# Editing a nanobody against a Roadblock/LAMTOR2 domain protein

The target, a Roadblock/LAMTOR2 domain-containing protein from Aquificota (possibly one domain of it): MLTPETLEKLVKEFKDIVRTNNLDGLILADVEGLPICSYFQEDMDEETLASAGAAIFSAGLMTVSDAKKRGLDQVVLHSPDGYIIYTQISEDYVLGLISPEDSKLGILRMVIKKVSDIVRELDA

The starting nanobody: EVQLVESGGGLVQPGRSLTLSCAASGFTNSFDFSGWYRQAPGKQRELVAAINPRRTRSADSVKGRFTISRDNAKNSIYLQMNSLRPEDTALYYCAAVNYARKRVYWGQGTQVTVSS

Computed backbone of the complex, before any changes:
Amino acid sequence: MLTPETLEKLVKEFKDIVRTNNLDGLILADVEGLPICSYFQEDMDEETLASAGAAIFSAGLMTVSDAKKRGLDQVVLHSPDGYIIYTQISEDYVLGLISPEDSKLGILRMVIKKVSDIVRELDA
Amino acid sequence: EVQLVESGGGLVQPGRSLTLSCAASGFTNSFDFSGWYRQAPGKQRELVAAINPRRTRSADSVKGRFTISRDNAKNSIYLQMNSLRPEDTALYYCAAVNYARKRVYWGQGTQVTVSS
Repeated sequence: MLTPETLEKLVKEFKDIVRTNNLDGLILADVEGLPICSYFQEDMDEETLASAGAAIFSAGLMTVSDAKKRGLDQVVLHSPDGYIIYTQISEDYVLGLISPEDSKLGILRMVIKKVSDIVRELDA
Repeated sequence: EVQLVESGGGLVQPGRSLTLSCAASGFTNSFDFSGWYRQAPGKQRELVAAINPRRTRSADSVKGRFTISRDNAKNSIYLQMNSLRPEDTALYYCAAVNYARKRVYWGQGTQVTVSS
């Protein structure tokens, strides 16, 4: 369960990971779109990114089910200026990663796994 | 303003039970996280039990003995403390979080003393 103490640790982890990997930001929301924790290099709308991320992932889940797939790993929004990647952590959370255009998707997947593992450990 | 007020502390004998209450005022929405912390003299404050809309957790030291619950109609959380031990002697605080407001709220504490 994410307590005040584990949220403080999580914000610090988000900041370190964003800076170390040259990301634009990280955001954690619940599956209903309520923002929980974020760190952005620039001023971004946390509430909009959280609610949109939850809605986008939910629509993706419906789409893969209709297409007879067993689940959804992630949704990748590719802009000329970079990527926004949404993924689910457990049944409770949606993680959003925002990166510049020069990022490699393989590296971003490794960063997502690292962040997801940290969230799962702090939520335990 | 938002205030959390604990009650229900006191002096009890080992093996007995006690129920702590924490009433929230000045805030009508549910909290995203609520919890009970305790601090004994000379020790760090530790989380004892926590609740959110989906589940509850208890610290290993009190697992099976303490149970947290919530009454949304009364805007209150409770700690049922069973099989109390002298080690449970501490000042007990409730805490609550609203993620959207970026605020952590604390009560002032209620003393629980377990001795013969």

The site centred on the target's N-terminal Met1, Leu2 and Thr3 and the following helix, which carried Pro4, Glu5, Leu7, Glu8 and Val11. Nearby lay a target loop and strand spanning Leu34 to Ser38, and acidic residues including Glu46, Glu47 and Asp92.

Numbering is sequential along each chain and follows no antibody scheme, and residues belong to the nanobody unless marked as the target's. All structures and changes in binding described here were predicted by computation, not measured.

1. N52Y replaced a CDR2 asparagine that rested against target Met1. Predicted affinity fell sharply, and the starting design remained the current lead. The variant could not be placed reliably on the target, so its contacts offered no explanation.

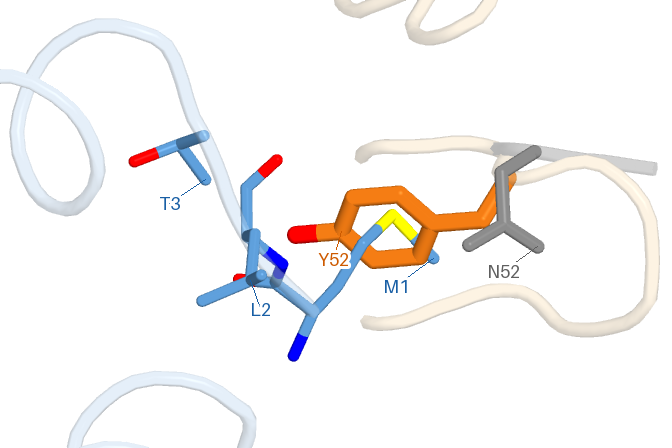
N52Y is overlaid on the earlier pose near target Met1, Leu2 and Thr3, with the old side chain gray, the new one orange and target residues blue. Throughout, dashed lines are the polar contacts of just the one model drawn; the text follows the consensus of the predictions, so the two can differ.

2. V97F changed a CDR3 valine whose only partner was target Pro4. Predicted affinity rose greatly, making this variant the current lead. Phe97 reached target Pro4, Leu7, Glu8 and Val11, while Phe33 moved from target Met1, Thr3 and Pro4 to target Leu2, Leu7 and Ile36. The ring probably covered a largely hydrophobic helix face that valine was too short to span.

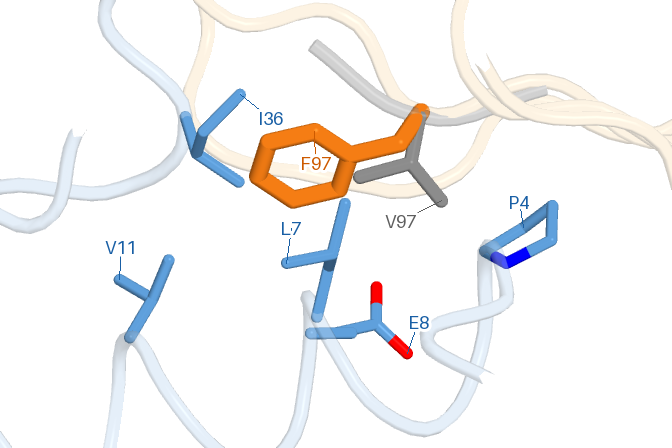
V97F is shown with target Pro4, Leu7, Glu8, Val11 and Ile36, the old binder overlaid on the new pose.

3. F97L/K102S replaced that ring and a CDR3 lysine, which touched target Val11, hydrogen-bonded to target Ser38 and formed a salt bridge with target Glu46. The result was a large fall in predicted affinity. The pose shifted, Leu97 kept only target Pro4, and Ser102 made no lasting contact. Either loss could have been responsible.

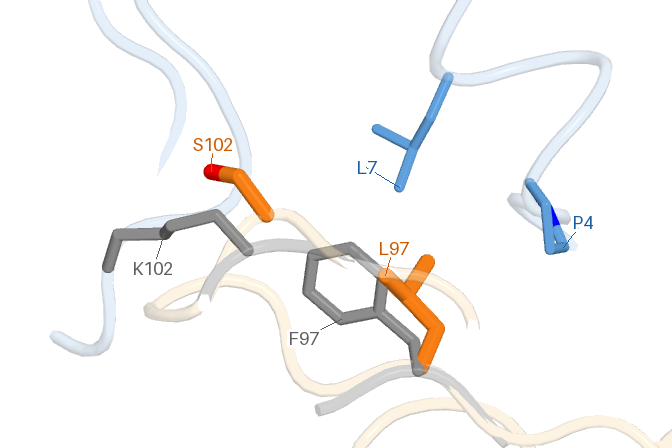
F97L/K102S is shown with target Pro4 and Leu7, the old binder overlaid on the new pose.

4. N52L/R103N altered Asn52, which now hydrogen-bonded to the target's Leu2 backbone besides touching its Met1, and CDR3's Arg103, which grazed target Glu8. Predicted affinity fell far below the current lead's. Leu52 still met target Met1 but lost the hydrogen bond, which its side chain cannot make, and Asn103 stayed marginal. That loss may have mattered, as may removing a positive charge near an acidic surface.

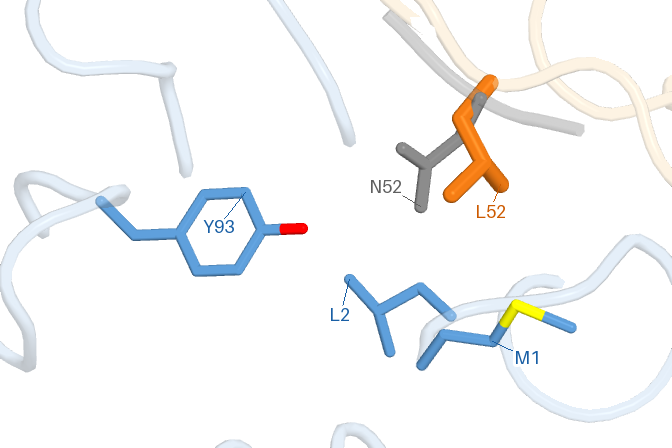
N52L appears beside target Met1, Leu2 and Tyr93.

5. S34V/F97V changed a CDR1 serine that brushed target Pro4 and returned the helix-spanning Phe97 to valine. Predicted affinity fell steeply. Val34 had no stable partner, Val97 reached only target Pro4, and Phe33 reverted to its original contacts. This mirrored variant 2, so losing the ring was the likely cause, though S34V was not tested alone.

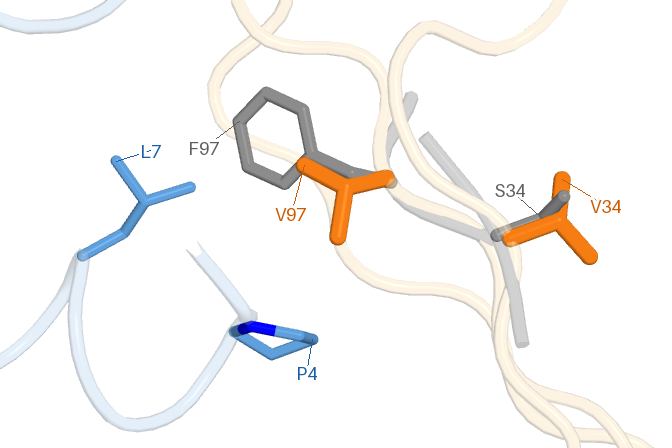
S34V/F97V is shown with target Pro4 and Leu7, the old binder overlaid on the new pose.

6. A100R replaced a CDR3 alanine that had no consistent contact with the target. Predicted affinity rose, and the edit joined V97F in the current lead. Arg100 formed a salt bridge with target Glu47, and Lys102 gained a hydrogen bond to the target's Ser38 backbone. The long, positive side chain apparently reached an acid that alanine could not use.

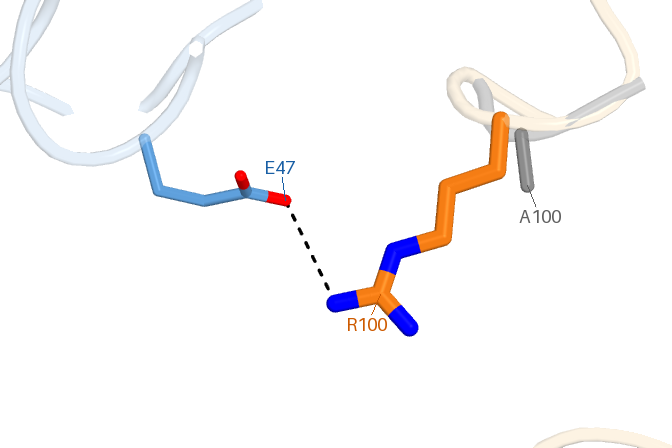
A100R appears beside target Glu47.

7. V104K changed a CDR3 valine that lay against target Pro4 and Glu8 and hydrogen-bonded to the latter through its own backbone. Predicted affinity fell heavily. Lys104 gained a salt bridge with target Glu5 but lost target Glu8, and the pose shifted, taking Phe33 off target Leu2, Leu7 and Ile36. The new charge pair seemingly could not repay the disturbed packing.

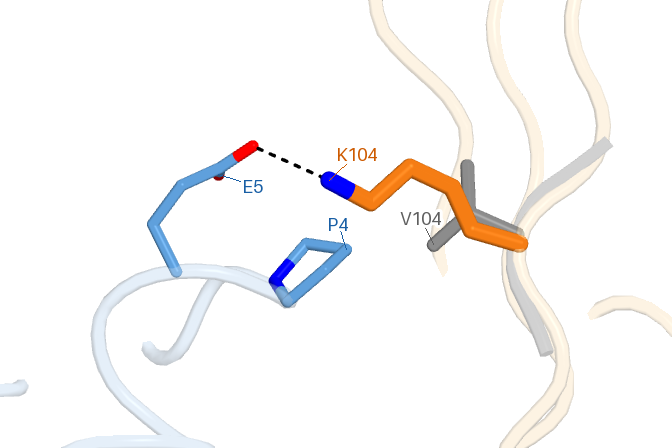
V104K is shown with target Pro4 and Glu5, the old binder overlaid on the new pose.

8. N52Y was applied to the current lead, where Asn52 touched target Met1 and bonded to the target's Leu2 backbone. A large fall in predicted affinity followed. Yet Tyr52 kept both interactions and added a hydrogen bond to target Tyr93. Ala50 lost target Met1 and Thr3, so the larger residue may have crowded its neighbours, although contacts gained elsewhere left this uncertain.

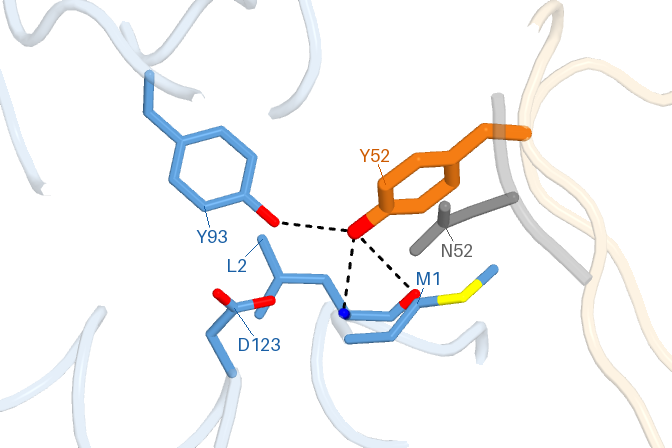
N52Y appears among target Met1, Leu2, Tyr93 and Asp123.

9. R57K exchanged a CDR2 arginine that contacted target Met1 and hydrogen-bonded to the target's Ala124 backbone. Predicted affinity was about unchanged, and the edit was not kept. Lys57 retained target Met1 without the hydrogen bond, suggesting that the bond contributed little.

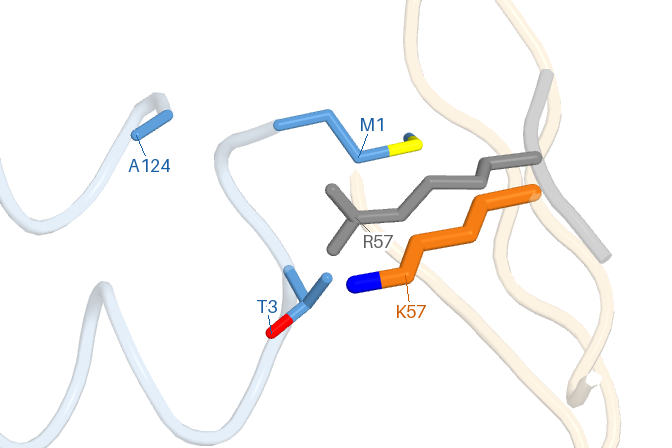
R57K appears with target Met1, Thr3 and Ala124.

10. F97M replaced the ring lying across target Pro4, Leu7, Glu8 and Val11. Predicted affinity fell by a wide margin. In a shifted pose, Met97 touched target Thr3, Pro4 and Leu7, and Phe33 left its hydrophobic patch. Together with the valine and leucine variants, this suggested that the position needed a broad, rigid ring as well as hydrophobicity.

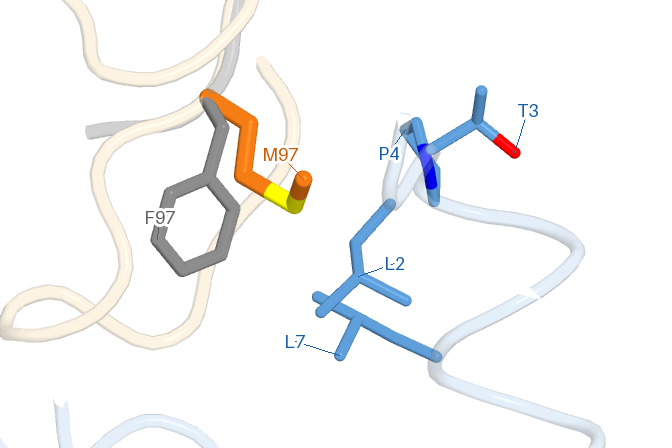
F97M is shown with target Leu2, Thr3, Pro4 and Leu7, the old binder overlaid on the new pose.

11. D32N/F33V changed two CDR1 residues: Asp32, which skimmed target Leu34, and Phe33, which sat on target Leu2, Leu7 and Ile36. Predicted affinity rose, and both edits entered the current lead. Asn32 hydrogen-bonded to the target's Pro35 backbone, and Val33 contacted target Thr3, Leu7 and Ile36. Framework Tyr37 and Leu47 gained contacts, although Asn52 lost its hydrogen bond. An amide can donate a bond that aspartate cannot, and valine may have let the framework approach, but neither edit was tested alone.

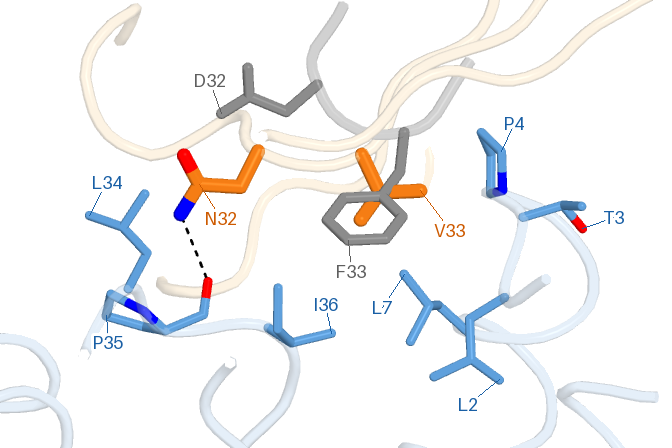
D32N/F33V appears with target Leu2, Thr3, Pro4, Leu7, Leu34, Pro35 and Ile36.

12. I51V/T56V altered two CDR2 residues that scarcely reached target Met1. Predicted affinity held roughly level, and the current lead stood. Both valines remained just as peripheral, which probably explained the indifference.

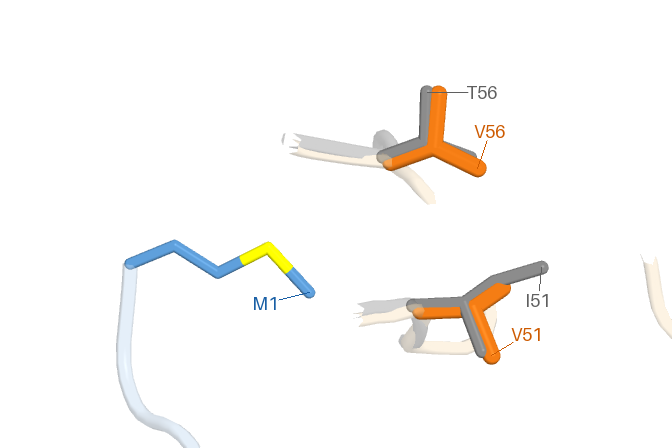
I51V/T56V appears near target Met1.

13. N29S/R57K changed a CDR1 asparagine with no regular target partner and the arginine resting on target Met1. There was no clear change in predicted affinity, and neither edit was carried forward. Ser29 likewise found no partner and Lys57 kept target Met1, consistent with variant 9.

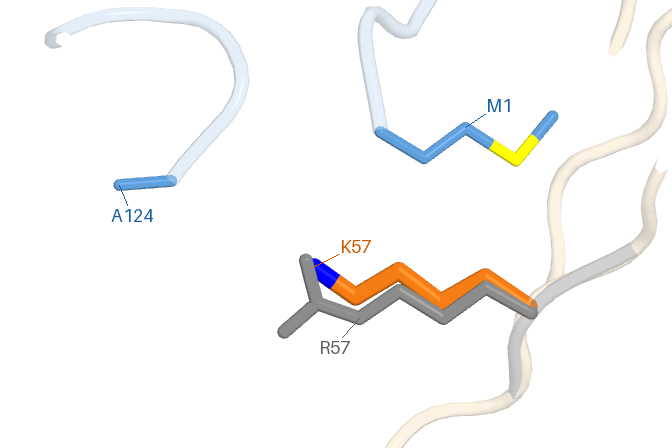
R57K appears with target Met1 and Ala124.

14. V33W replaced the valine touching target Thr3, Leu7 and Ile36. Predicted affinity fell. Trp33 contacted target Leu2, Leu7 and Ile36, as phenylalanine had, while Asn32 lost its hydrogen bond and Tyr37 lost target Pro4. A bulky ring here probably kept neighbouring residues from their own partners.

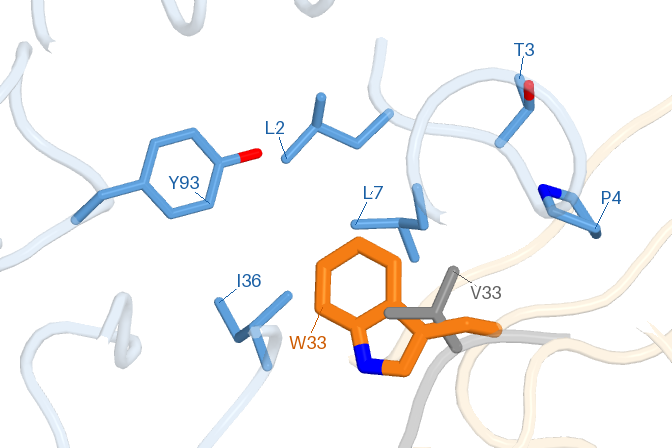
V33W appears among target Leu2, Thr3, Pro4, Leu7, Ile36 and Tyr93.

15. G35L added a side chain to a CDR1 glycine in faint contact with target Pro4. Predicted affinity fell sharply. Leu35 met target Thr3, but the pose shifted, Asn32 lost its hydrogen bond, and Val33 lost target Thr3 and Leu7. Glycine had probably left room for the start of the target helix.

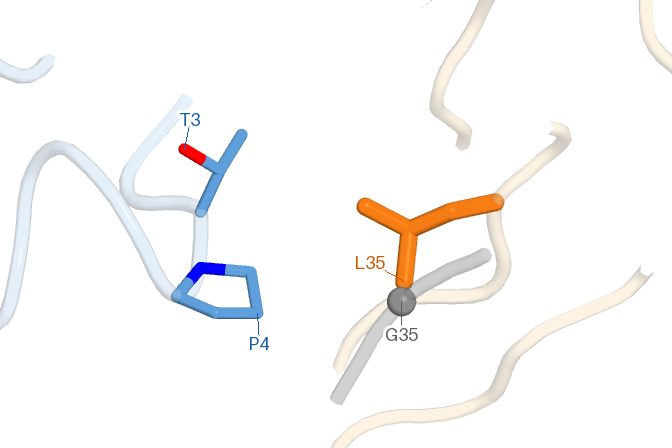
G35L appears beside target Thr3 and Pro4.

16. P53R replaced a CDR2 proline lying against target Leu34. Predicted affinity stayed about the same, so the current lead was retained. Arg53 touched the same leucine and formed no salt bridge, suggesting that added charge offered little without a partner.

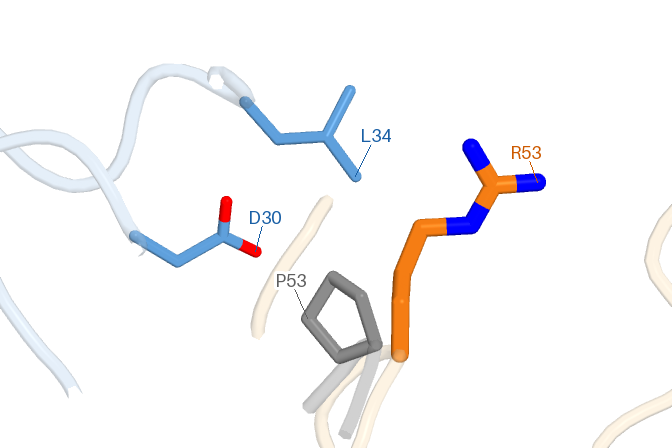
P53R appears with target Asp30 and Leu34.

The best design overall was variant 11, carrying D32N/F33V/V97F/A100R, with a predicted affinity far above that of the starting nanobody.

Its sequence: EVQLVESGGGLVQPGRSLTLSCAASGFTNSFNVSGWYRQAPGKQRELVAAINPRRTRSADSVKGRFTISRDNAKNSIYLQMNSLRPEDTALYYCAAFNYRRKRVYWGQGTQVTVSS

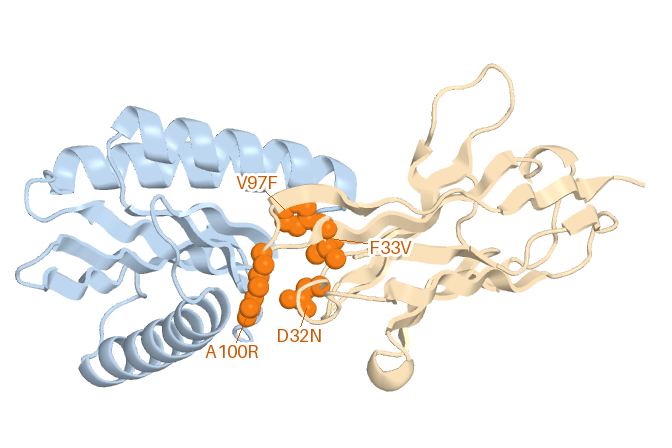
The final complex is shown with the target pale blue, the binder pale orange and side chains that differ from the start as orange spheres.

Against this target, the predictions favored a CDR3 that combined hydrophobic packing with well-placed charge. Aromatic Phe97 covered target Leu7, Val11 and Cys37 in the final complex, and compact Val104 lay against target Pro4 and Glu8. Positive Arg100 and Lys102 paired with target Glu47 and Glu46, respectively, although Lys102 was never edited alone. In CDR1 and CDR2, the predictions favored modest size: a hydrogen-bond donor at 32 together with a small hydrophobic residue at 33, glycine at 35 and asparagine at 52.

They disfavored non-aromatic replacements at 97, lysine at 104 and extra bulk at 33, 35 or 52, even when the new side chain made contacts of its own. The edits tried at 29, 51, 53, 56 and 57 made little predicted difference. New contacts tended to raise predicted affinity when they also preserved the packing on the target's hydrophobic patch around Leu7 and Ile36.